An antibody Fv against a biotin/lipoyl-binding carrier protein

The binder covers a patch of short strands and loops on a biotin/lipoyl-binding carrier protein from Micrococcaceae. A largely hydrophobic stretch runs through the patch, flanked by lysines and acidic side chains. All structures and binding effects described here are computed, and none has been tested by experiment.

Target sequence: MAETIAADMGANVWKILVAPGDKVEEDDVFMILEAMKMEIPVTAEDSGTVLSIDVAEGDVVAPGQALIQFESE

Starting design: VH: QVQLQQPGAELVKPGASVKVSCKASGYTNTDYYIYWVKQRPGQGLEWIGRIYVDVGMRNYNQKFKGKATLTVDKSSSTAYMQLSSLTSEDSAVYYCAIGGLSLDGAMSYWGQGTSVTVSS VL: DIVMTQSQKFMSTSVGDRVSVTCKASQNVGSYLAWYQQKPGQSPKALIYSASTRFSGVPDRFTGSGSGTDFTLTISNVQSEDLAEYFCQQGYMSPFTFGAGTKLELK

The predicted pose of the binder on its target:
Amino acid sequence: MAETIAADMGANVWKILVAPGDKVEEDDVFMILEAMKMEIPVTAEDSGTVLSIDVAEGDVVAPGQALIQFESE
Amino acid sequence: QVQLQQPGAELVKPGASVKVSCKASGYTNTDYYIYWVKQRPGQGLEWIGRIYVDVGMRNYNQKFKGKATLTVDKSSSTAYMQLSSLTSEDSAVYYCAIGGLSLDGAMSYWGQGTSVTVSS
Amino acid sequence: DIVMTQSQKFMSTSVGDRVSVTCKASQNVGSYLAWYQQKPGQSPKALIYSASTRFSGVPDRFTGSGSGTDFTLTISNVQSEDLAEYFCQQGYMSPFTFGAGTKLELK
């Protein structure tokens, strides 16, 4: 099932740790956001496959902004 | 200045496991990937997977999922690849390599390679 | 998987020549393309990342170009130490994949 992984809050995209085609498991880290000098990991809730990445490192994202398209198993 | 040290050779029996080390020096942080690449004689290069040293996030070529297990010890700057259930098809040179996140999947520094020979 | 095709397995050249090694991706990889040099008995050496950016210490006679599916590594003023095998690699989509290589030989 395809789903959009979105930002929960405004943040900078600091590090992207996956590429399209990567298979991940629960709790694997998609990327690390930065807000107010805090690191905020964005993690997988379920196993699945990364379909595409909607952002680039250095981007500023708003709450609800799409980060990753993901196909959960 | 950045260097990756691997053992030169490993001789192992079919069905056994081997753990290949890759010690990084010249880096002062953990913000990089260690990649692993297989090369059989006269053949091209195959990407096995990578591990992001800082948090241990691993990504595998699905062809090697279950064959290879990637780990890292941050305190010693040493990555490991364990190959299990060895067969003659696993005989190859295995490289580790470093790549930064901003290199778009490229591998900037390579180890000298570990020649794994599976024979009875 | 994205297949990277280097259509020429061997290329013959002479010192001082200009040669171009080509690489085709089976689908669009943007600029996520690296080039490596490998000499017999040695590990690969990184030349180019992001299609056209040289790694530090790589001579400026090595030039990468292209985007999308068609990529070229150009070696101007070939030197004897440039006689090696050259591989392209895409870093866009997992699993990352390499071309089969192009060996540059003396005429």

Numbering is sequential along each chain. Binder residues are marked VH or VL, and unmarked residues belong to the target. At the start, the VH loops lie over Lys15, Leu17 and Val29, VH Arg50 forms a salt bridge with Asp22, and VL CDR3 follows the stretch from Ala19 to Asp22. This design is the current lead, and each step edits whichever design holds that place.

Step 1 combines VH Y52M and VL F96M. VH Tyr52 hydrogen-bonds to Lys15 and lies against Leu17, while VL Phe96 rests on Ala19. The variant scores far below the current lead, with no reliable bound arrangement. Flexible methionines may be poor substitutes for flat rings here, though either edit could be responsible.

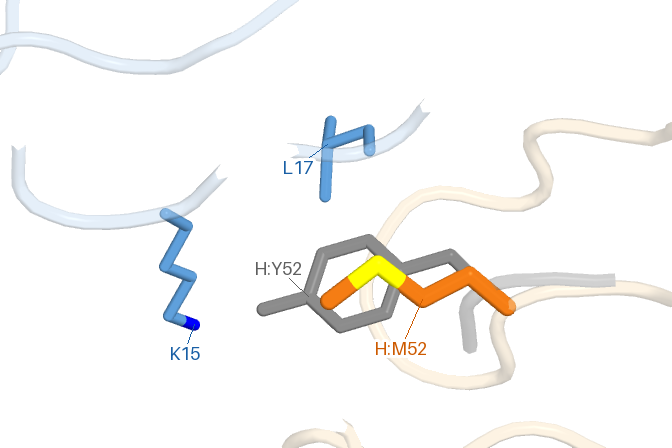
VH Y52M beside Lys15 and Leu17, with the old side chain gray, the new one orange and target residues blue. Only one of the repeated predictions is pictured each time, with dashes for its possible hydrogen bonds; a bond that most other predictions lack is treated as absent in the text.

Step 2 makes VH D31Y, at the aspartate salt-bridged to Lys15, and VL Y92W, at a tyrosine that grazes Ala19 and Pro20. The result is a much poorer predicted binder whose placement is uncertain. Tyrosine cannot replace the negative charge facing Lys15, which is one plausible cost.

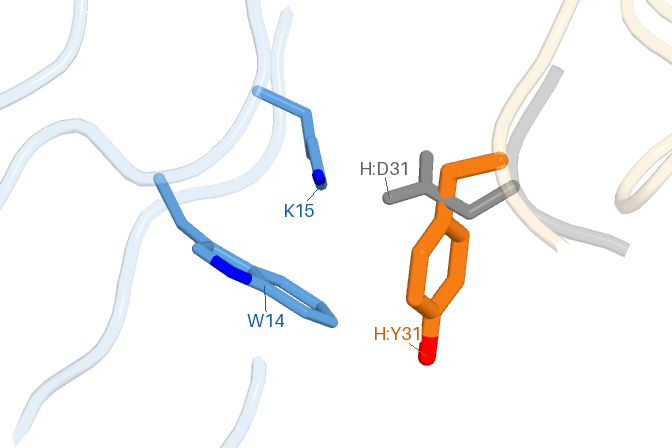
VH D31Y with Trp14 and Lys15.

Step 3 brings VH Y33I, M57Y and N59R, plus VL M93S. VH Tyr33 hydrogen-bonds to the Leu17 backbone, VH Met57 contacts Asp28 and Val29, VH Asn59 meets Asp22, and VL Met93 covers Pro20. This set scores far below the current lead. No dependable complex emerges, and with four contacts altered together the cause stays open.

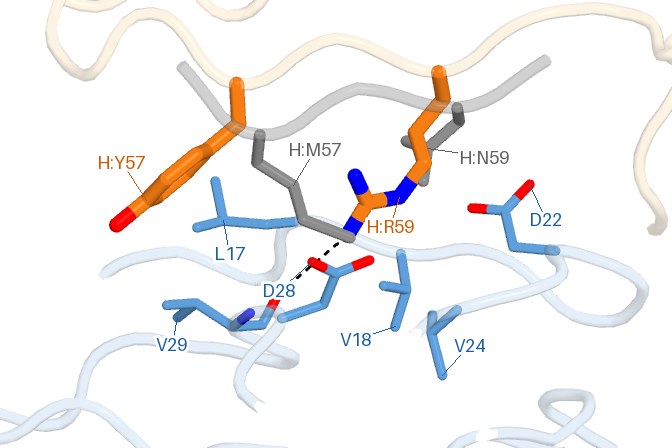
VH N59R and M57Y near Leu17, Asp22, Asp28 and Val29.

Step 4 tries VH Y52D and V55I with VL S94D. VH Tyr52 touches Lys15 and Leu17, and VH Val55 only brushes Leu17. VL Ser94 makes a backbone-to-backbone hydrogen bond with Pro20, sits against Gly21 and hydrogen-bonds to Asp22. The variant is a far poorer predicted binder and cannot be placed with confidence. Both aspartates are suspect, since one lands by hydrophobic Leu17 and the other by negative Asp22.

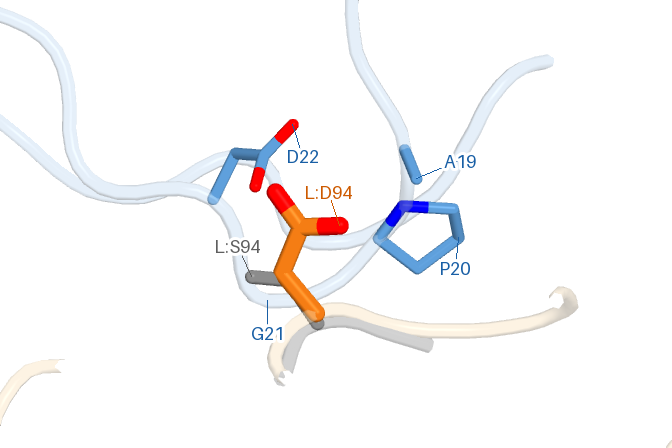
VL S94D overlaid on the earlier complex, with Ala19, Pro20, Gly21 and Asp22.

Step 5 pairs VH L101N with VL M93Y, replacing a leucine against Lys15 and a methionine against Pro20. It scores above the starting design and becomes the current lead. VL Tyr93 keeps the Pro20 contact, while VH Asn101 merely skims Glu57. VH Tyr33 shifts its hydrogen bond to the Ile16 backbone, VH Arg50 gains one to the Leu17 backbone, and VH Tyr52 loses its bond to Lys15. Aromatic rings pack well on proline, which could explain the gain, but neither edit is tested alone.

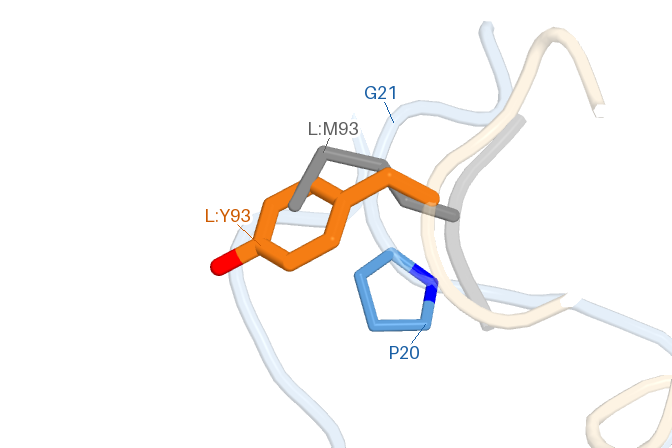
VL M93Y with Pro20 and Gly21.

Step 6 introduces VH D31G, Y52W and S102G. VH Asp31 pairs with Lys15, VH Tyr52 lies on Lys15 and Leu17, and VH Ser102 hydrogen-bonds to the backbone of Ile16 and Val18. The design falls far below the current lead. VH Trp52 keeps both contacts, but the glycines give up the salt bridge and the serine's bonds, and three neighboring hydrogen bonds vanish too. That thinner polar network probably accounts for the drop.

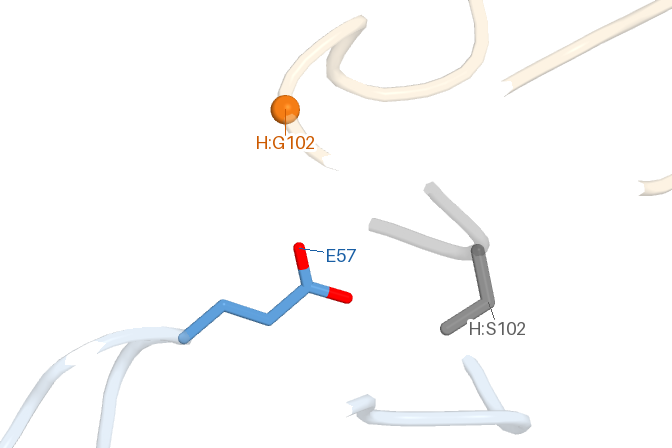
VH S102G near Glu57, with the old binder overlaid on the new complex.

Step 7 makes VH G100E and VL F96W. VH Gly100 bonds to Lys15 through its backbone, and VL Phe96 contacts Ala19. The variant scores level with the current lead and is not kept. VH Glu100 preserves the backbone bond without adding a salt bridge, and VL Trp96 touches Ala19 only lightly. The larger side chains seem to be tolerated while adding nothing.

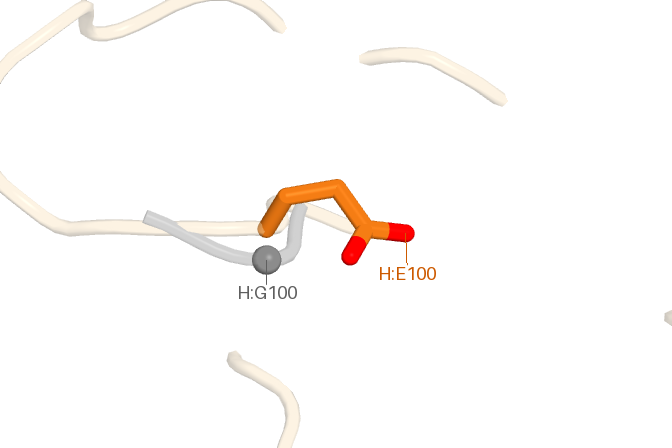
A close-up of VH G100E.

Step 8 combines VH M57W and L103I with VL S94R. VH Met57 lies against Leu17 and Asp28, VH Leu103 against Ala19, and VL Ser94 along Pro20, Gly21 and Asp22. This is a much poorer predicted binder, with no trustworthy placement. Arginine would complement Asp22 in charge, but it and the tryptophan may be too bulky for these sites.

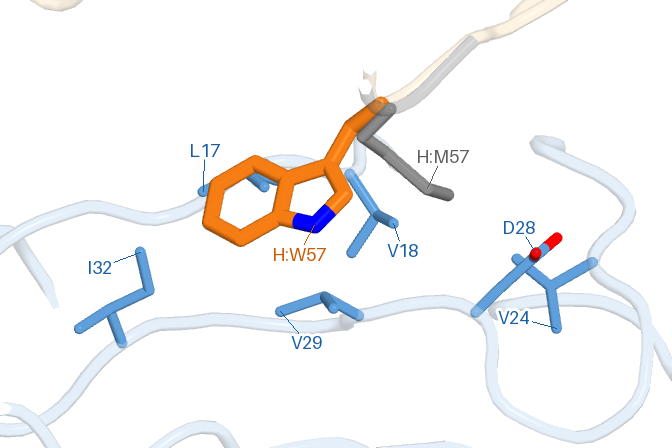
VH M57W overlaid on the earlier complex, near Leu17, Asp28, Val29 and Ile32.

Step 9 makes VH Y33F, V55L and N101L, plus VL G30K. VH Tyr33 contacts Lys15 and bonds to the Ile16 backbone. VH Val55 grazes Leu17 and Ile32, VH Asn101 grazes Glu57, and VL Gly30 has no lasting contact. The variant is a better predicted binder, and all four edits pass into the current lead. VH Phe33 now presses on Leu17 and the restored VH Leu101 on Leu17 and Val18, while the other two sites change little. Nonpolar packing around Leu17 may outweigh the hydrogen bonds lost from VH positions 33, 100 and 102.

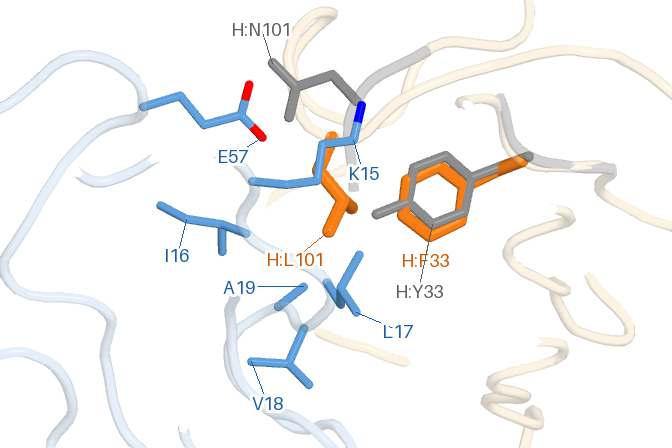
VH Y33F and N101L near Lys15, Ile16, Leu17 and Val18.

Step 10 joins VH L101P to VL Y92A, Y93A and S94Y. VH Leu101 covers Leu17 and Val18, and the three VL residues line Pro20, with VL Ser94 also bonding to Asp22. The design scores far below the current lead and has no convincing bound arrangement. Stripping two rings from around Pro20, enlarging the serine and stiffening VH CDR3 could each contribute.

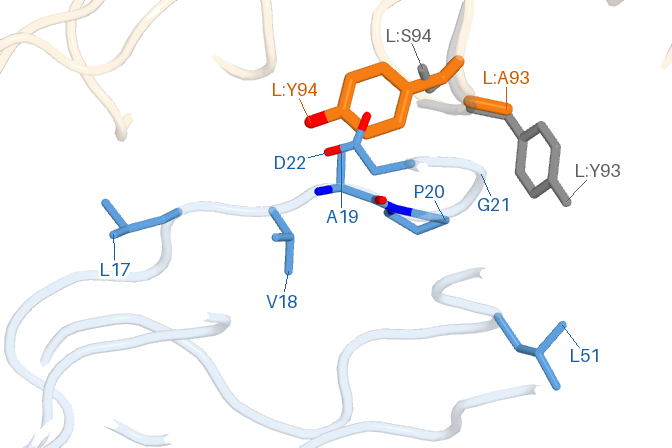
VL S94Y and Y93A overlaid on the earlier complex, near Pro20, Gly21 and Asp22.

Step 11 makes VH G56A, R58K and D104N, at positions with no persistent target contact. The variant scores above the current lead and replaces it. The new side chains also stay clear of the target, yet VH Met57 gains Leu17 and Val29, and VH Asn59 bonds to the Lys23 backbone, while VH Leu101 leaves Val18. Direct contacts do not explain the gain, which may come from a subtle reshaping of VH CDR2.

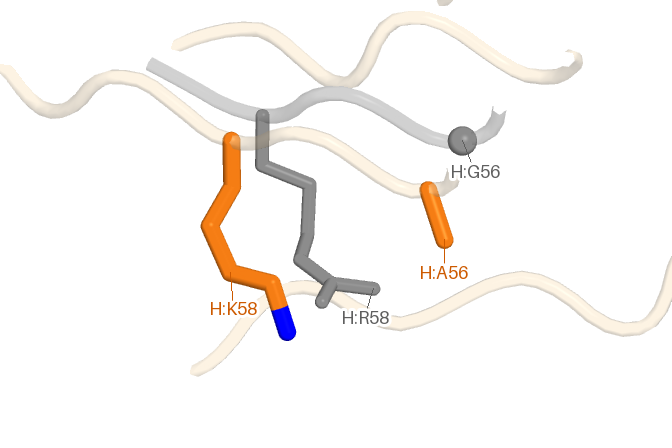
A close-up of VH G56A and R58K.

Step 12 tries VH L55Y with VL Y92E and S94D. VH Leu55 now contacts Val29, VL Tyr92 rests on Pro20, and VL Ser94 bonds to Pro20 and Asp22. A far poorer predicted binder results. VH Tyr55 reaches Ile32 and Glu39, but VL Glu92 hardly meets Pro20, and VH Arg50 loses its bond to Leu17. VL Asp94 keeps the backbone bond while putting a negative charge beside Asp22, so repulsion is a likely contributor.

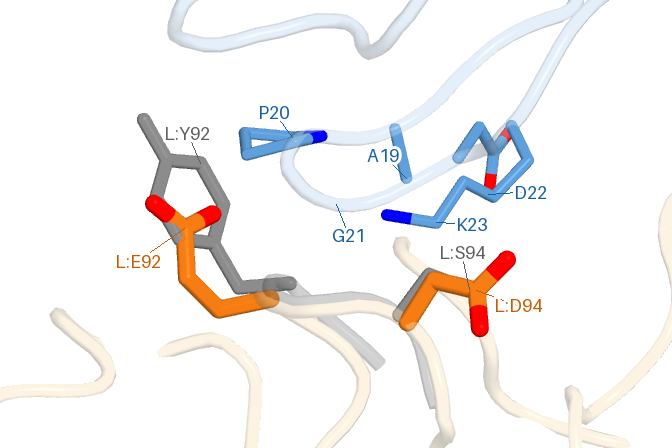
VL S94D and Y92E near Ala19, Pro20 and Asp22.

Step 13 brings VH D31E, Y52F and N59L, plus VL Y92N. The old residues contact Lys15, Leu17, Asp22 with Lys23, and Pro20, respectively. The variant scores about even with the current lead, which stays. VH Glu31 keeps the salt bridge, though it nears the like-charged Glu39, and VH Phe52 still covers Leu17. VH Leu59 drops the Lys23 bond and VL Asn92 loosens from Pro20. Retaining the charge and the ring may be what matters most among these sites.

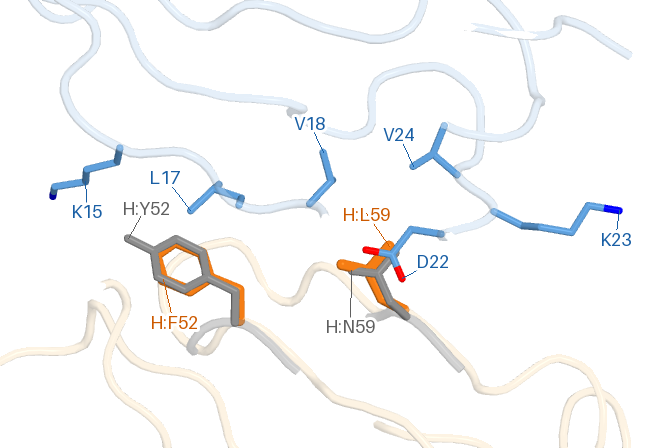
VH N59L and Y52F near Leu17, Asp22 and Lys23.

Step 14 makes VH D31W, L55V, M57V and L101Y. VH Asp31 pairs with Lys15, VH Leu55 touches Val29, VH Met57 spans Leu17, Asp28 and Val29, and VH Leu101 meets Lys15 and Leu17. The set scores well below the current lead, a large drop. VH Tyr101 packs from Ile16 to Ala19 and bonds twice to the target backbone, and VH Trp31 finds Trp14. These additions apparently cannot offset the lost salt bridge and the shorter reach of the valines.

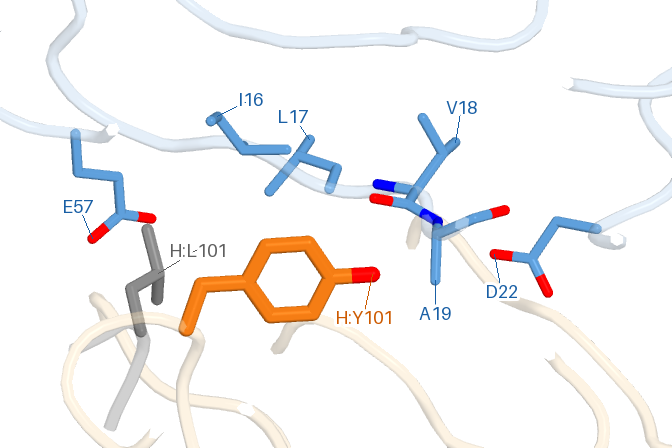
VH L101Y along Ile16, Leu17, Val18 and Ala19, with the old binder overlaid on the new complex.

Step 15 combines VH L55V, A56G and S102D with VL K30G. VH Leu55 contacts Val29, VH Ser102 skims Glu57, and the other two make no regular contact. The variant is a much poorer predicted binder. VH Val55 no longer reaches Val29, VH Asp102 finds no partner, VH Asn59 loses its Lys23 bond and VH Leu101 leaves Leu17. Undoing three adopted edits may loosen the fit, and a new acid near Glu57 may add to the cost.

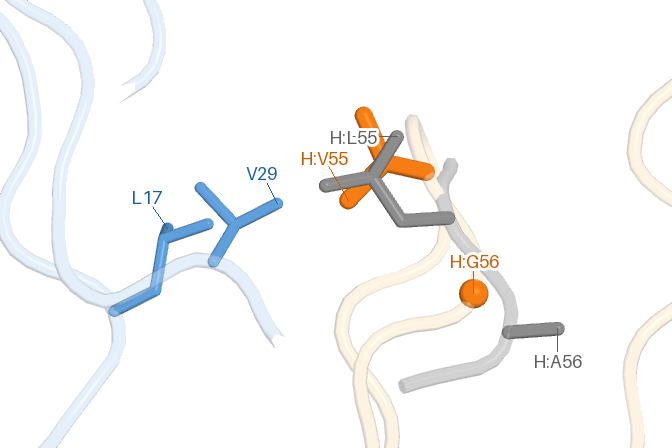
VH L55V and A56G with Leu17 and Val29.

Step 16 pairs VH L55N with M57H. Both old residues touch Val29, and VH Met57 also covers Leu17 and Asp28. The pair scores far below the current lead. VH Asn55 only brushes Leu17 and Val29, VH His57 retains just Asp28, and the Lys23 bond is lost. Polar side chains appear ill suited to this hydrophobic patch.

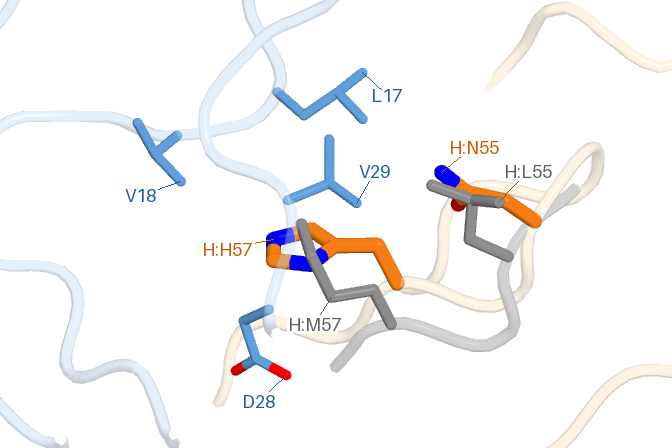
VH M57H and L55N near Leu17, Asp28 and Val29.

The best design overall comes from step 11. It is a far better predicted binder than the start, with a confidently modeled interface. It carries VH Y33F, V55L, G56A, R58K and D104N, and VL G30K and M93Y.

Final design: VH: QVQLQQPGAELVKPGASVKVSCKASGYTNTDYFIYWVKQRPGQGLEWIGRIYVDLAMKNYNQKFKGKATLTVDKSSSTAYMQLSSLTSEDSAVYYCAIGGLSLNGAMSYWGQGTSVTVSS VL: DIVMTQSQKFMSTSVGDRVSVTCKASQNVKSYLAWYQQKPGQSPKALIYSASTRFSGVPDRFTGSGSGTDFTLTISNVQSEDLAEYFCQQGYYSPFTFGAGTKLELK

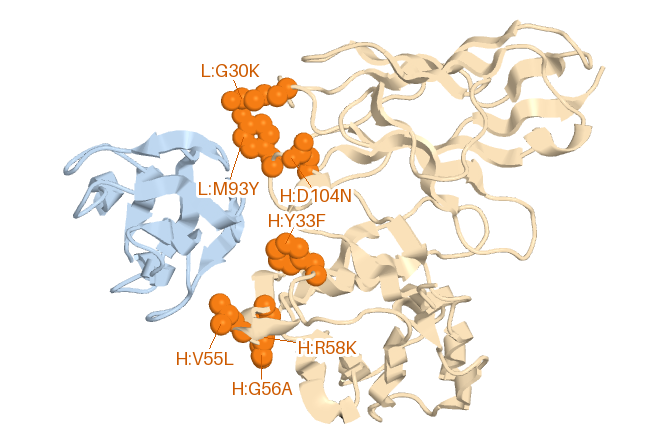
The whole final complex, with the target pale blue, the binder pale orange and side chains that differ from the start as orange spheres.

The predictions favor a nonpolar cover over Leu17 and Val29, supplied by VH Phe33, Leu55, Met57 and Leu101, with tyrosine or phenylalanine at VH 52. They favor an acid at VH 31 facing Lys15, and the best design keeps VH Arg50 paired with Asp22. On the light chain, they favor rings at VL 93 and 96 against Pro20 and Ala19, and a small hydrogen-bonding serine at VL 94 beside Asp22.

Since edits always come in groups, these preferences are inferences. The predictions argue against acids or bulky residues at VL 94, losing the charge at VH 31, short or polar residues at VH 55 and 57, and rings at VH 57.